Antibody Fv variants against an H-type small acid-soluble spore protein

The target was an H-type small acid-soluble spore protein from Bacillaceae.

Target sequence: MSQYKKVSTCCGSTIKEDKTCDCPCQLIIALFNLLYRVDAGVTRVLYNGRPVGLHGAVDYEDGGTATVKFTENGIEQTIIVDSANDNVLYSFENVTKIEVTCVGDTCVGSVGVNGMTEPCR

Starting Fv, numbered sequentially along each chain: VH: EVQLVQSGAEVKKPGASVKVSCKASGYTFTDYLIHWVRQAPGQGLEWIGYIYILEDFATYRRKFQGRVTMTADTSTSTVYMELSSLRSEDTAVYYCARDDGDRYSYRGLYYWGQGTLVTVSS VL: DVQVTQSPSSLSASVGDRVTITCRSSQSIDSYNRPNSLSWYLHKPGKAPQLLIYEASNRASGVPDRFSGSGSGTDFTLTISSLQPEDFATYYCQQRRAYRLTFGQGTKVEIK

Co-folded model of the target and the binder:
């Protein structure tokens, strides 16, 4: 059973009491996986959208070496997983894109999300 | 209540294919992975693969890669496992089972189908 | 692939005996997002396998208190504190470090 719990904060060290928090920022506690199966030499986009904070782990399940790129604040942050390094933690803010590129044998795995945050605007 | 009801026993000749069905009820069909597991006579339990129905995403044990295909029909809440190029050693009881876990809350395979005997003989 | 190996392959026991079965995995099952995803099953001919223990130590719904599981990482144990007549069966451990499953080869518990 998947659990999805919405936790709303006004994205800051201080939750202003003003007007029930009209800040667009939203904390979401989310427990899900973005599963991937990517053939060797192929790049697949798993996420392309609004900036979100993402916190979790990249997991290797089978196949070759997967290079997972998070575009954080317009800059690529790279995580590599394979059979020897099969669970790599990450915590990135303002992610707009996630891509997976595979080398070797068809890569199978997931980008696991433990929590999501939206930037305050 | 959660139920997984499988199709009936099959007798096949070597080289043929078999397609076993597993009809799910009592829960939101697309929310869970379905695994297929078999047991040949005198042997242990052997994992074949899984299908994640929501994404039409399946993966198989390497031994079966190229011979097995898992599909789902969301209109009938039914999962299918097709095994081709059958050999005598594929004689087994085939089970479907629901993966009750997510990333953090794995509760094992609590719900199983009743099993489908597939016999491969000349 | 993570492989799991059970010990012993078979054993003979009497009603009332304490029975211990071990399961060893080829690599740690305890990871950041999949802690100790090791399950134990009871299997009798003609019936679907029955889940006994999940996440190494949690008893599944309807499973008697005489069944207990322990261990972490690579080494896991199923204990039946006082064997009952209905407990003569084959027992399997099963890992799910990722979504790919591996079953142990089984341990047959026979009446002495």
């Amino acid at each position: 059973m998947s659990q999805y719990k919405k936790v709303s904060t006004c994205c800051g060290s201080t939750i202003k009491e003003d007007k029930t928090c009209d800040c667009p920022c939203q904390l979401i506690i989310a427990l899900f996986n973005l599963l991937y199966r990517v053939d060797a030499g192929v790049t697949r986009v798993l996420y392309n959208g609004r900036p979100v904070g993402l916190h979790g782990a990249v997991d290797y399940e089978d196949g070759g070496t997967a290079t997972v790129k998070f575009t954080e604040n317009g800059i690529e942050q790279t995580i590599i997983v394979d059979s020897a390094n099969d669970n790599v933690l990450y915590s990135f803010e303002n992610v707009t894109k996630i891509e997976v590129t595979c080398v070797g044998d068809t890569c199978v795995g997931s980008v696991g999300v433990n929590g999501m945050t939206e930037p305050c605007r | 209540e959660v139920q997984l009801v499988q199709s009936g026993a099959e007798v096949k000749k070597p080289g043929a294919s078999v397609k076993v069905s597993c009809k799910a009820s009592g829960y939101t069909f697309t929310d869970y992975l379905i695994h297929w597991v078999r047991q040949a006579p005198g042997q242990g339990l052997e994992w074949i693969g899984y299908i994640y129905i929501l994404e039409d995403f399946a993966t198989y044990r390497r031994k079966f890669q190229g011979r097995v295909t898992m599909t789902a029909d969301t209109s009938t809440s039914t999962v299918y496992m097709e095994l081709s190029s059958l050999r005598s050693e594929d004689t087994a009881v085939y089970y479907c089972a629901r993966d009750d876990g997510d990333r953090y809350s794995y509760r094992g395979l609590y719900y199983w189908g009743q099993g489908t005997l597939v016999t491969v003989s000349s | 692939d993570v492989q799991v190996t059970q010990s012993p392959s078979s054993l003979s026991a009497s009603v009332g005996d304490r029975v211990t079965i071990t399961c060893r995995s080829s690599q740690s099952i305890d990871s950041y997002n999949r802690p100790n995803s090791l399950s134990w099953y009871l299997h009798k001919p003609g019936k679907a396998p029955q889940l006994l223990i999940y996440e190494a130590s949690n008893r599944a719904s309807g499973v008697p208190d005489r069944f207990s599981g322990s261990g972490s990482g690579t080494d896991f144990t199923l204990t039946i504190s006082s064997l009952q007549p209905e407990d003569f069966a084959t027992y399997y451990c099963q890992q799910r470090r990722a979504y790919r499953l591996t079953f142990g080869q089984g341990t047959k518990v026979e009446i002495k």

All structures and binding outcomes here were predicted by computation, and none was checked by experiment.

The first mutant carried heavy-chain Asp100→Trp in CDR-H3. The starting design, which served as the first template, could not be placed reliably on the target, so the aspartate's contacts were unknown. The predicted effect was weaker binding. The mutant had no dependable pose either, leaving the loss unexplained.

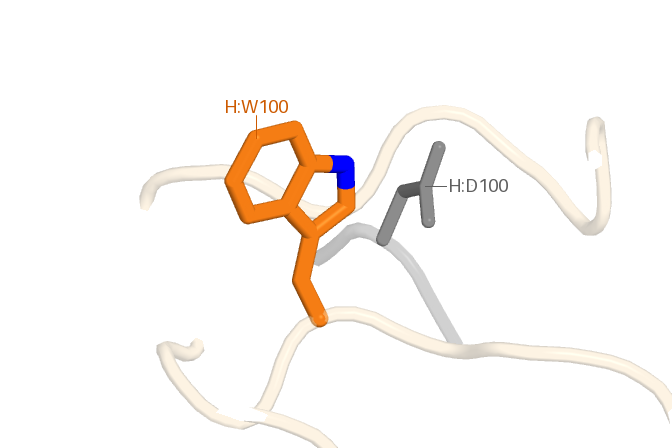
Heavy-chain Asp100→Trp, with the old binder laid onto the new pose, the old side chain gray and the new one orange; target residues, blue in close-ups, are too distant to appear. The close-ups each come from a single predicted structure, whose polar contacts are dashed; the text goes by what most predictions agree on, which may be fewer bonds.

Light-chain Asn33→Arg lengthened a CDR-L1 residue whose partners were also unknown. Compared with the template, the mutant showed a loss of predicted affinity. Its placement stayed uncertain, so no particular contact could be blamed.

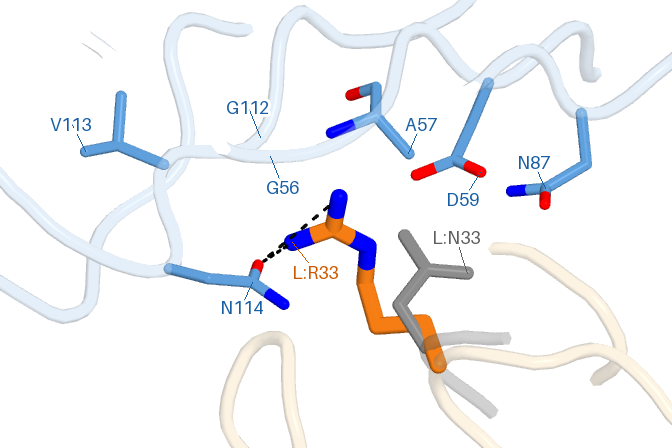
Light-chain Asn33→Arg, with target residues including Ala57, Asp59 and Asn87.

Light-chain Arg100→Asp reversed a charge in CDR-L3, again with no contacts to go on. The mutant was computed to bind more loosely than the template. It too lacked a settled pose, and the structure offered no reason.

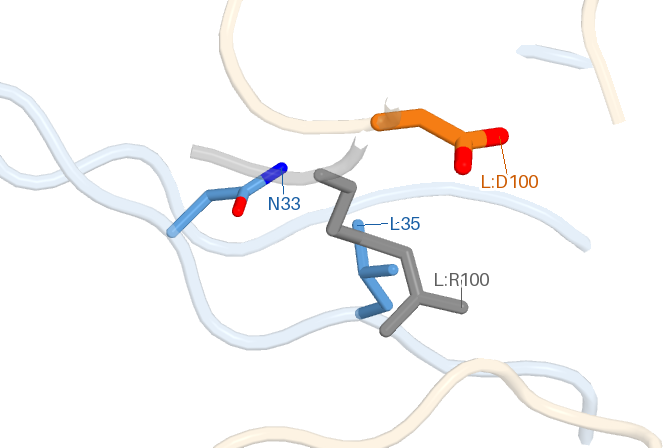
Light-chain Arg100→Asp near target Asn33 and Leu35, with the old binder laid onto the new pose.

Heavy-chain Phe57→Trp enlarged a CDR-H2 aromatic residue with no assignable contacts. With this edit, the modelled association improved greatly, and the mutant became the template. The Fv now had a well-defined pose, with the tryptophan lying against target Leu35, Tyr36, Arg37 and Val108. The broad indole probably covered enough of this strand surface to anchor the binder.

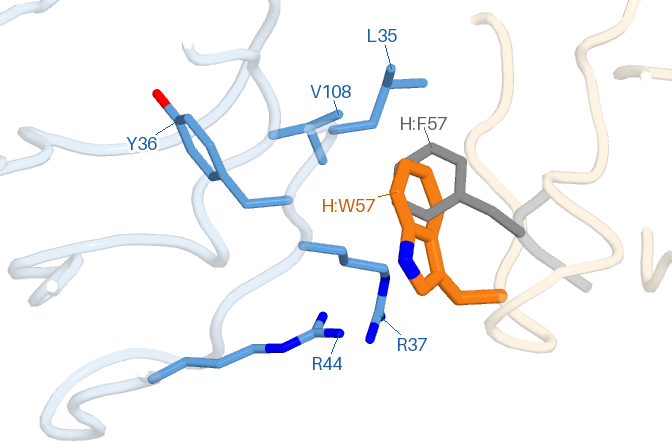
Heavy-chain Phe57→Trp, with target Leu35, Tyr36, Arg37, Arg44 and Val108.

Heavy-chain Tyr104→Phe removed the hydroxyl from a CDR-H3 residue that only grazed target Leu31. The predicted grip neither tightened nor loosened appreciably, and the template was kept. The phenylalanine rested against target Leu31 and Asn114, and the backbone of heavy-chain Ala58 gained a hydrogen bond to target Arg37. These additions brought no evident benefit.

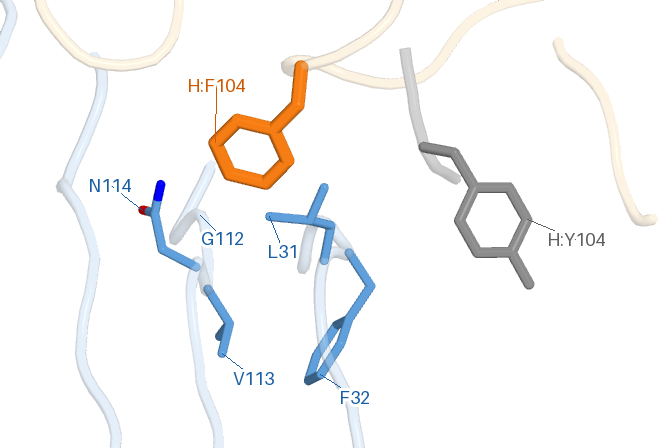
Heavy-chain Tyr104→Phe near target Leu31, Phe32 and Asn114, with the old binder laid onto the new pose.

Heavy-chain Tyr52→Asp replaced a CDR-H2 ring that sat against target Leu35. The edit rendered the Fv a far weaker binder in the prediction and was dropped. The aspartate hardly reached the leucine. A short, charged group was probably a poor substitute for aromatic cover over a hydrophobic side chain.

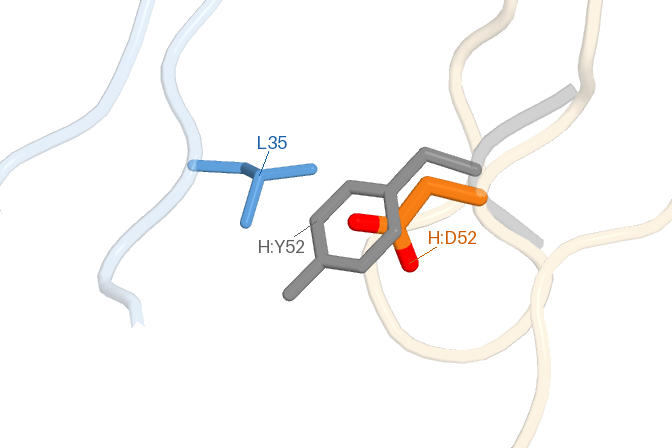
Heavy-chain Tyr52→Asp, with target Leu35.

Heavy-chain Glu55→Leu changed the CDR-H2 residue that formed a salt bridge with target Arg44. The expected effect was much weaker binding, and the template stood. The mutant could no longer be placed with confidence. Leucine cannot pair with a charge, which suggests that the bridge had helped fix the binder's orientation.

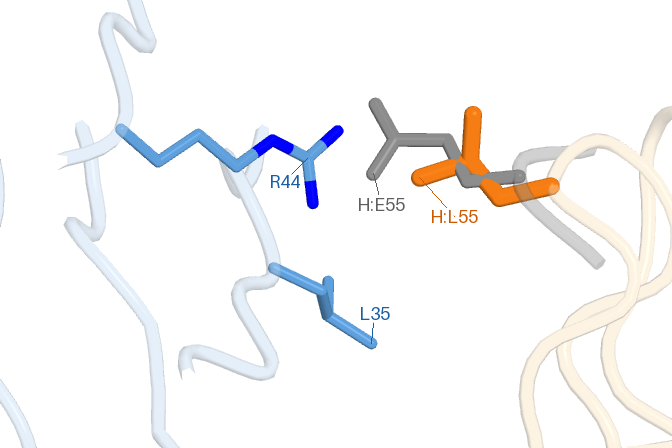
Heavy-chain Glu55→Leu near target Leu35 and Arg44, with the mutant laid onto the template's pose.

Heavy-chain Arg103→Leu altered a CDR-H3 residue in faint contact with target Leu31 and Phe32. Relative to the template, predicted affinity was essentially unchanged, and the edit was not kept. Leucine fitted more closely against both residues, but apparently neither this packing nor the arginine's charge mattered much.

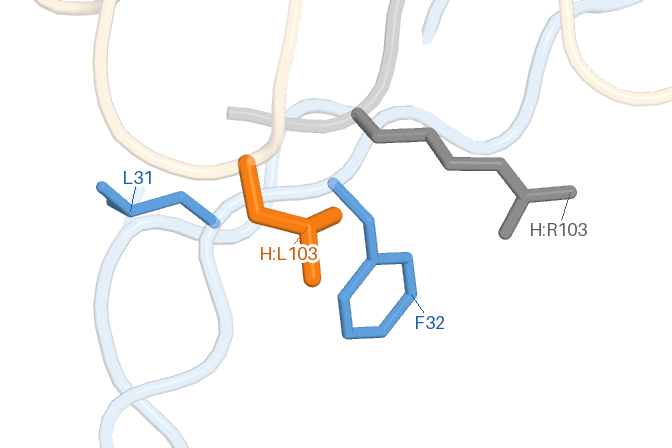
Heavy-chain Arg103→Leu near target Leu31 and Phe32, with the old binder laid onto the new pose.

Heavy-chain Asp102→Val replaced a CDR-H3 residue that just brushed target Asn33. The mutant was computed to bind more tightly and became the template. The valine's backbone hydrogen-bonded with target Asn33, including a main-chain pairing, while light-chain Ser31 and Tyr32 came to rest on target Asn87. Removing a carboxylate, which is costly to strip of water, may have let the loop settle against the target strand.

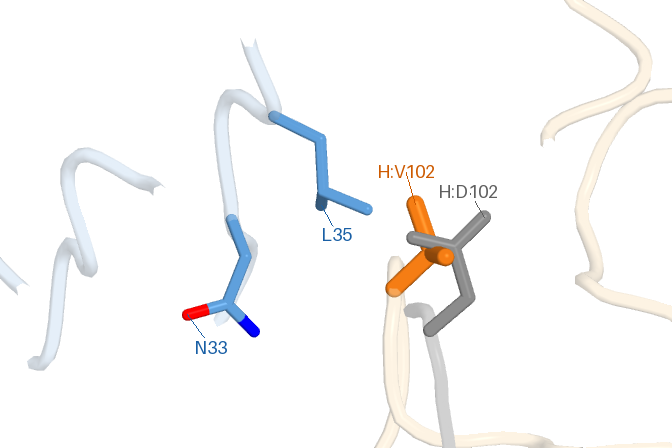
Heavy-chain Asp102→Val, with target Asn33 and Leu35.

Light-chain Ser31→Gly removed a CDR-L1 side chain that leaned on target Asn87. The modelled association seemed to hold, and the template stayed. Glycine kept only a marginal contact there. Light-chain Asn33 lost its contacts with target Ala57, Asp59 and Asn87 but gained a hydrogen bond to target Asn114, while light-chain Arg34 settled against target Asp59 and Asn87. The gains may have offset the losses.

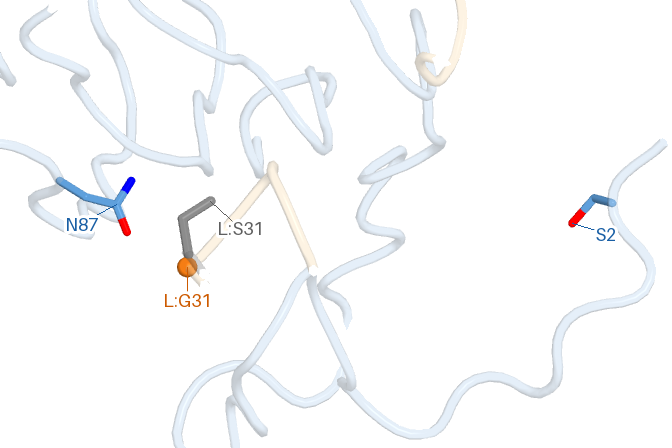
Light-chain Ser31→Gly, with target Ser2 and Asn87.

Light-chain Arg100→Thr shortened a residue that lay against target Glu61 and Asp62, with a backbone hydrogen bond to the former and a salt bridge to the latter. The predicted grip loosened, and the arginine stayed. Threonine retained the Glu61 contacts but lost Asp62, and light-chain Ser31 and Tyr32 lost contacts with target Asn87. This acidic patch probably favored a long, positive side chain, consistent with the earlier aspartate mutant.

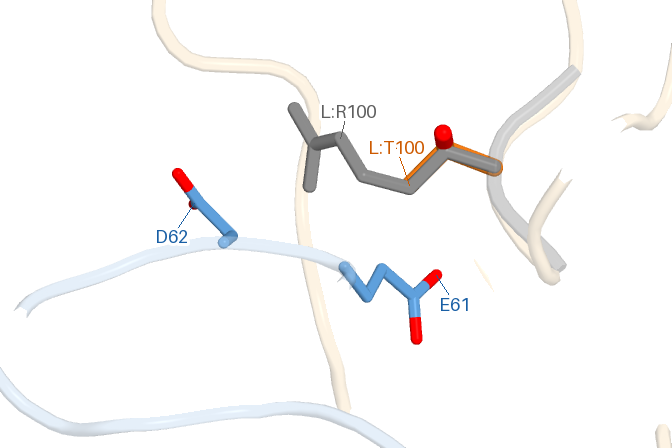
Light-chain Arg100→Thr, with target Glu61 and Asp62.

Heavy-chain Arg103→Gly removed the side chain that skimmed target Leu31 and Phe32. The edit left the Fv less potent at binding in the model and was discarded. Glycine made only glancing contact with these residues and target Asn33. Heavy-chain Tyr50 lost its packing against target Glu61, and light-chain Ser31 and Tyr32 lost contacts with target Asn87, although Tyr32 reached target Gly56. Since leucine had been tolerated here, added loop flexibility was a likelier cause than lost charge.

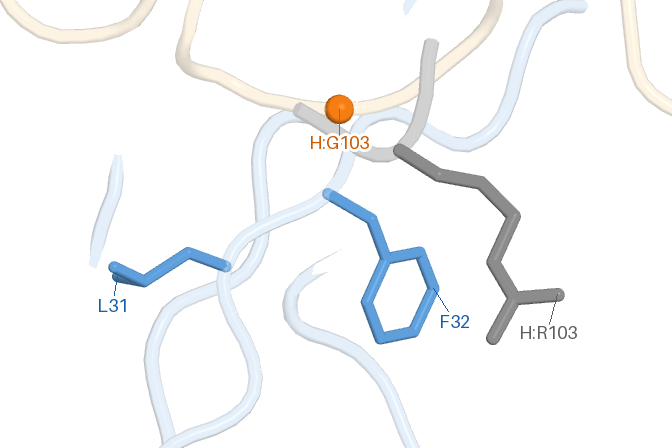
Heavy-chain Arg103→Gly, with target Leu31 and Phe32.

Heavy-chain Val102→Leu enlarged the residue whose backbone bonded to target Asn33. Binding was predicted to be about as strong as before, and valine was retained. Leucine preserved the main-chain pairing, though the other hydrogen bonding to that asparagine went, as did the packing of light-chain Ser31 and Tyr32 against target Asn87. The pairing may have been what counted, and either aliphatic residue supported it.

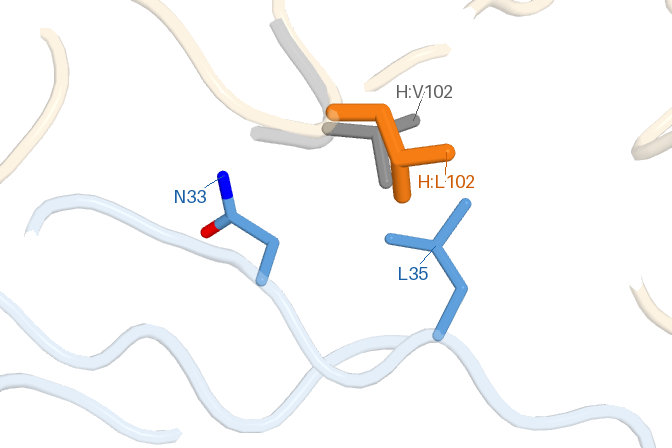
Heavy-chain Val102→Leu, with target Asn33 and Leu35.

Light-chain Ala98→Asn put an amide at a CDR-L3 position touching target Glu61. Against the template, the mutant showed a gain in predicted affinity and took its place. Asparagine touched the same glutamate. Light-chain Tyr32 traded its packing against target Asn87 for target Gly56 and Asn114, and heavy-chain Leu33 came away from target Leu35. A small reseating of the Fv was possible, but the contacts did not clearly explain the gain.

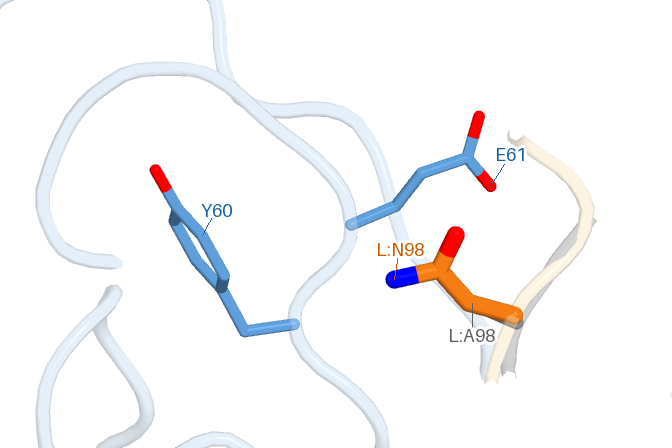
Light-chain Ala98→Asn, with target Tyr60 and Glu61.

Heavy-chain Trp57→Tyr exchanged the ring spanning target Leu35, Tyr36, Arg37 and Val108. The mutant was expected to bind more loosely than the template and was set aside. Tyrosine reached only Tyr36 and Arg37. Light-chain Tyr99 also lost its hydrogen bond to target Asn33, and light-chain Arg100 its packing against target Asp62. As with the original phenylalanine, a single ring seemed too small for the patch.

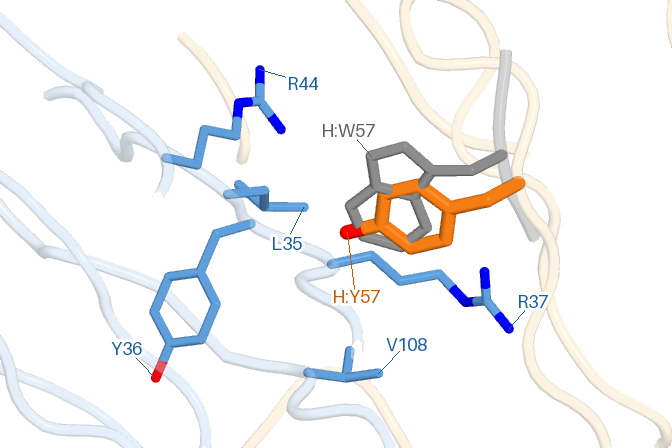
Heavy-chain Trp57→Tyr, with target Leu35, Tyr36, Arg37, Arg44 and Val108.

Light-chain Tyr99→Phe took the hydroxyl from a CDR-L3 residue that hydrogen-bonded to target Asn33 and lay against target Leu35. The computed association appeared to hold steady, and the template was unchanged. Phenylalanine nestled against target Asn33, Leu35 and Glu61. Light-chain Arg34 now hydrogen-bonded to target Asn33, light-chain Asn98 bonded to the backbone of target Tyr60, and heavy-chain Thr59 met target Val108. Together these may have made up for the hydroxyl.

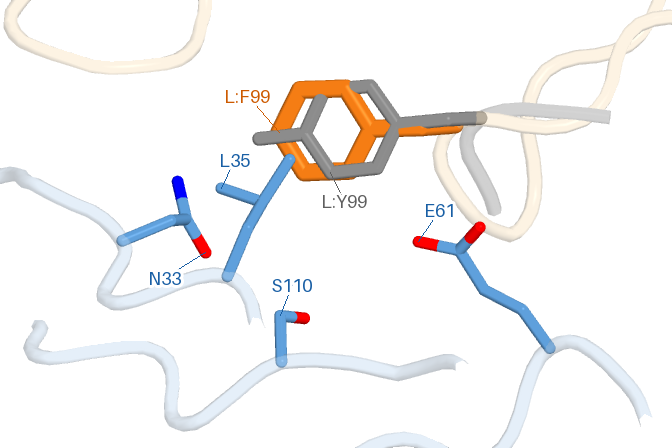
Light-chain Tyr99→Phe, with target Asn33, Leu35, Glu61 and Ser110.

The best design of the series carried heavy-chain Phe57→Trp + heavy-chain Asp102→Val + light-chain Ala98→Asn. It had a confidently modelled interface and was predicted to bind far better than the start.

Final Fv: VH: EVQLVQSGAEVKKPGASVKVSCKASGYTFTDYLIHWVRQAPGQGLEWIGYIYILEDWATYRRKFQGRVTMTADTSTSTVYMELSSLRSEDTAVYYCARDDGVRYSYRGLYYWGQGTLVTVSS VL: DVQVTQSPSSLSASVGDRVTITCRSSQSIDSYNRPNSLSWYLHKPGKAPQLLIYEASNRASGVPDRFSGSGSGTDFTLTISSLQPEDFATYYCQQRRNYRLTFGQGTKVEIK

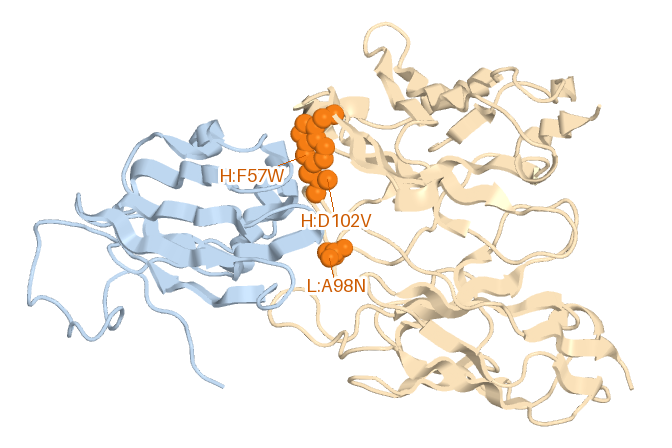
The whole final complex, with the target pale blue, the binder pale orange and the side chains that differ from the start as orange spheres.

The predictions favored aromatic cover around target Leu35, with tyrosine at heavy-chain 52 and tryptophan at heavy-chain 57, the latter extending to target Arg37 and Val108. They also favored matched charges: heavy-chain Glu55 facing target Arg44, and light-chain Arg100 facing target Asp62. Heavy-chain Arg62, light-chain Arg34 and light-chain Arg97 formed further salt bridges to target Asp62, Asp59 and Asp86, respectively, but were never varied. Heavy-chain 102 did best as valine or leucine, with its backbone paired to target Asn33, and light-chain 98 did better as asparagine than as alanine.

Above all, the predictions argued against giving up the ring at heavy-chain 52 or the acid at heavy-chain 55. They also disfavored a smaller ring at heavy-chain 57, aspartate at heavy-chain 102, glycine at heavy-chain 103, and threonine or aspartate at light-chain 100. Tryptophan at heavy-chain 100 and arginine at light-chain 33 fared worse too, though both were tried only before the pose was defined. Closer hydrophobic packing near target Leu31 was tolerated but brought no predicted gain.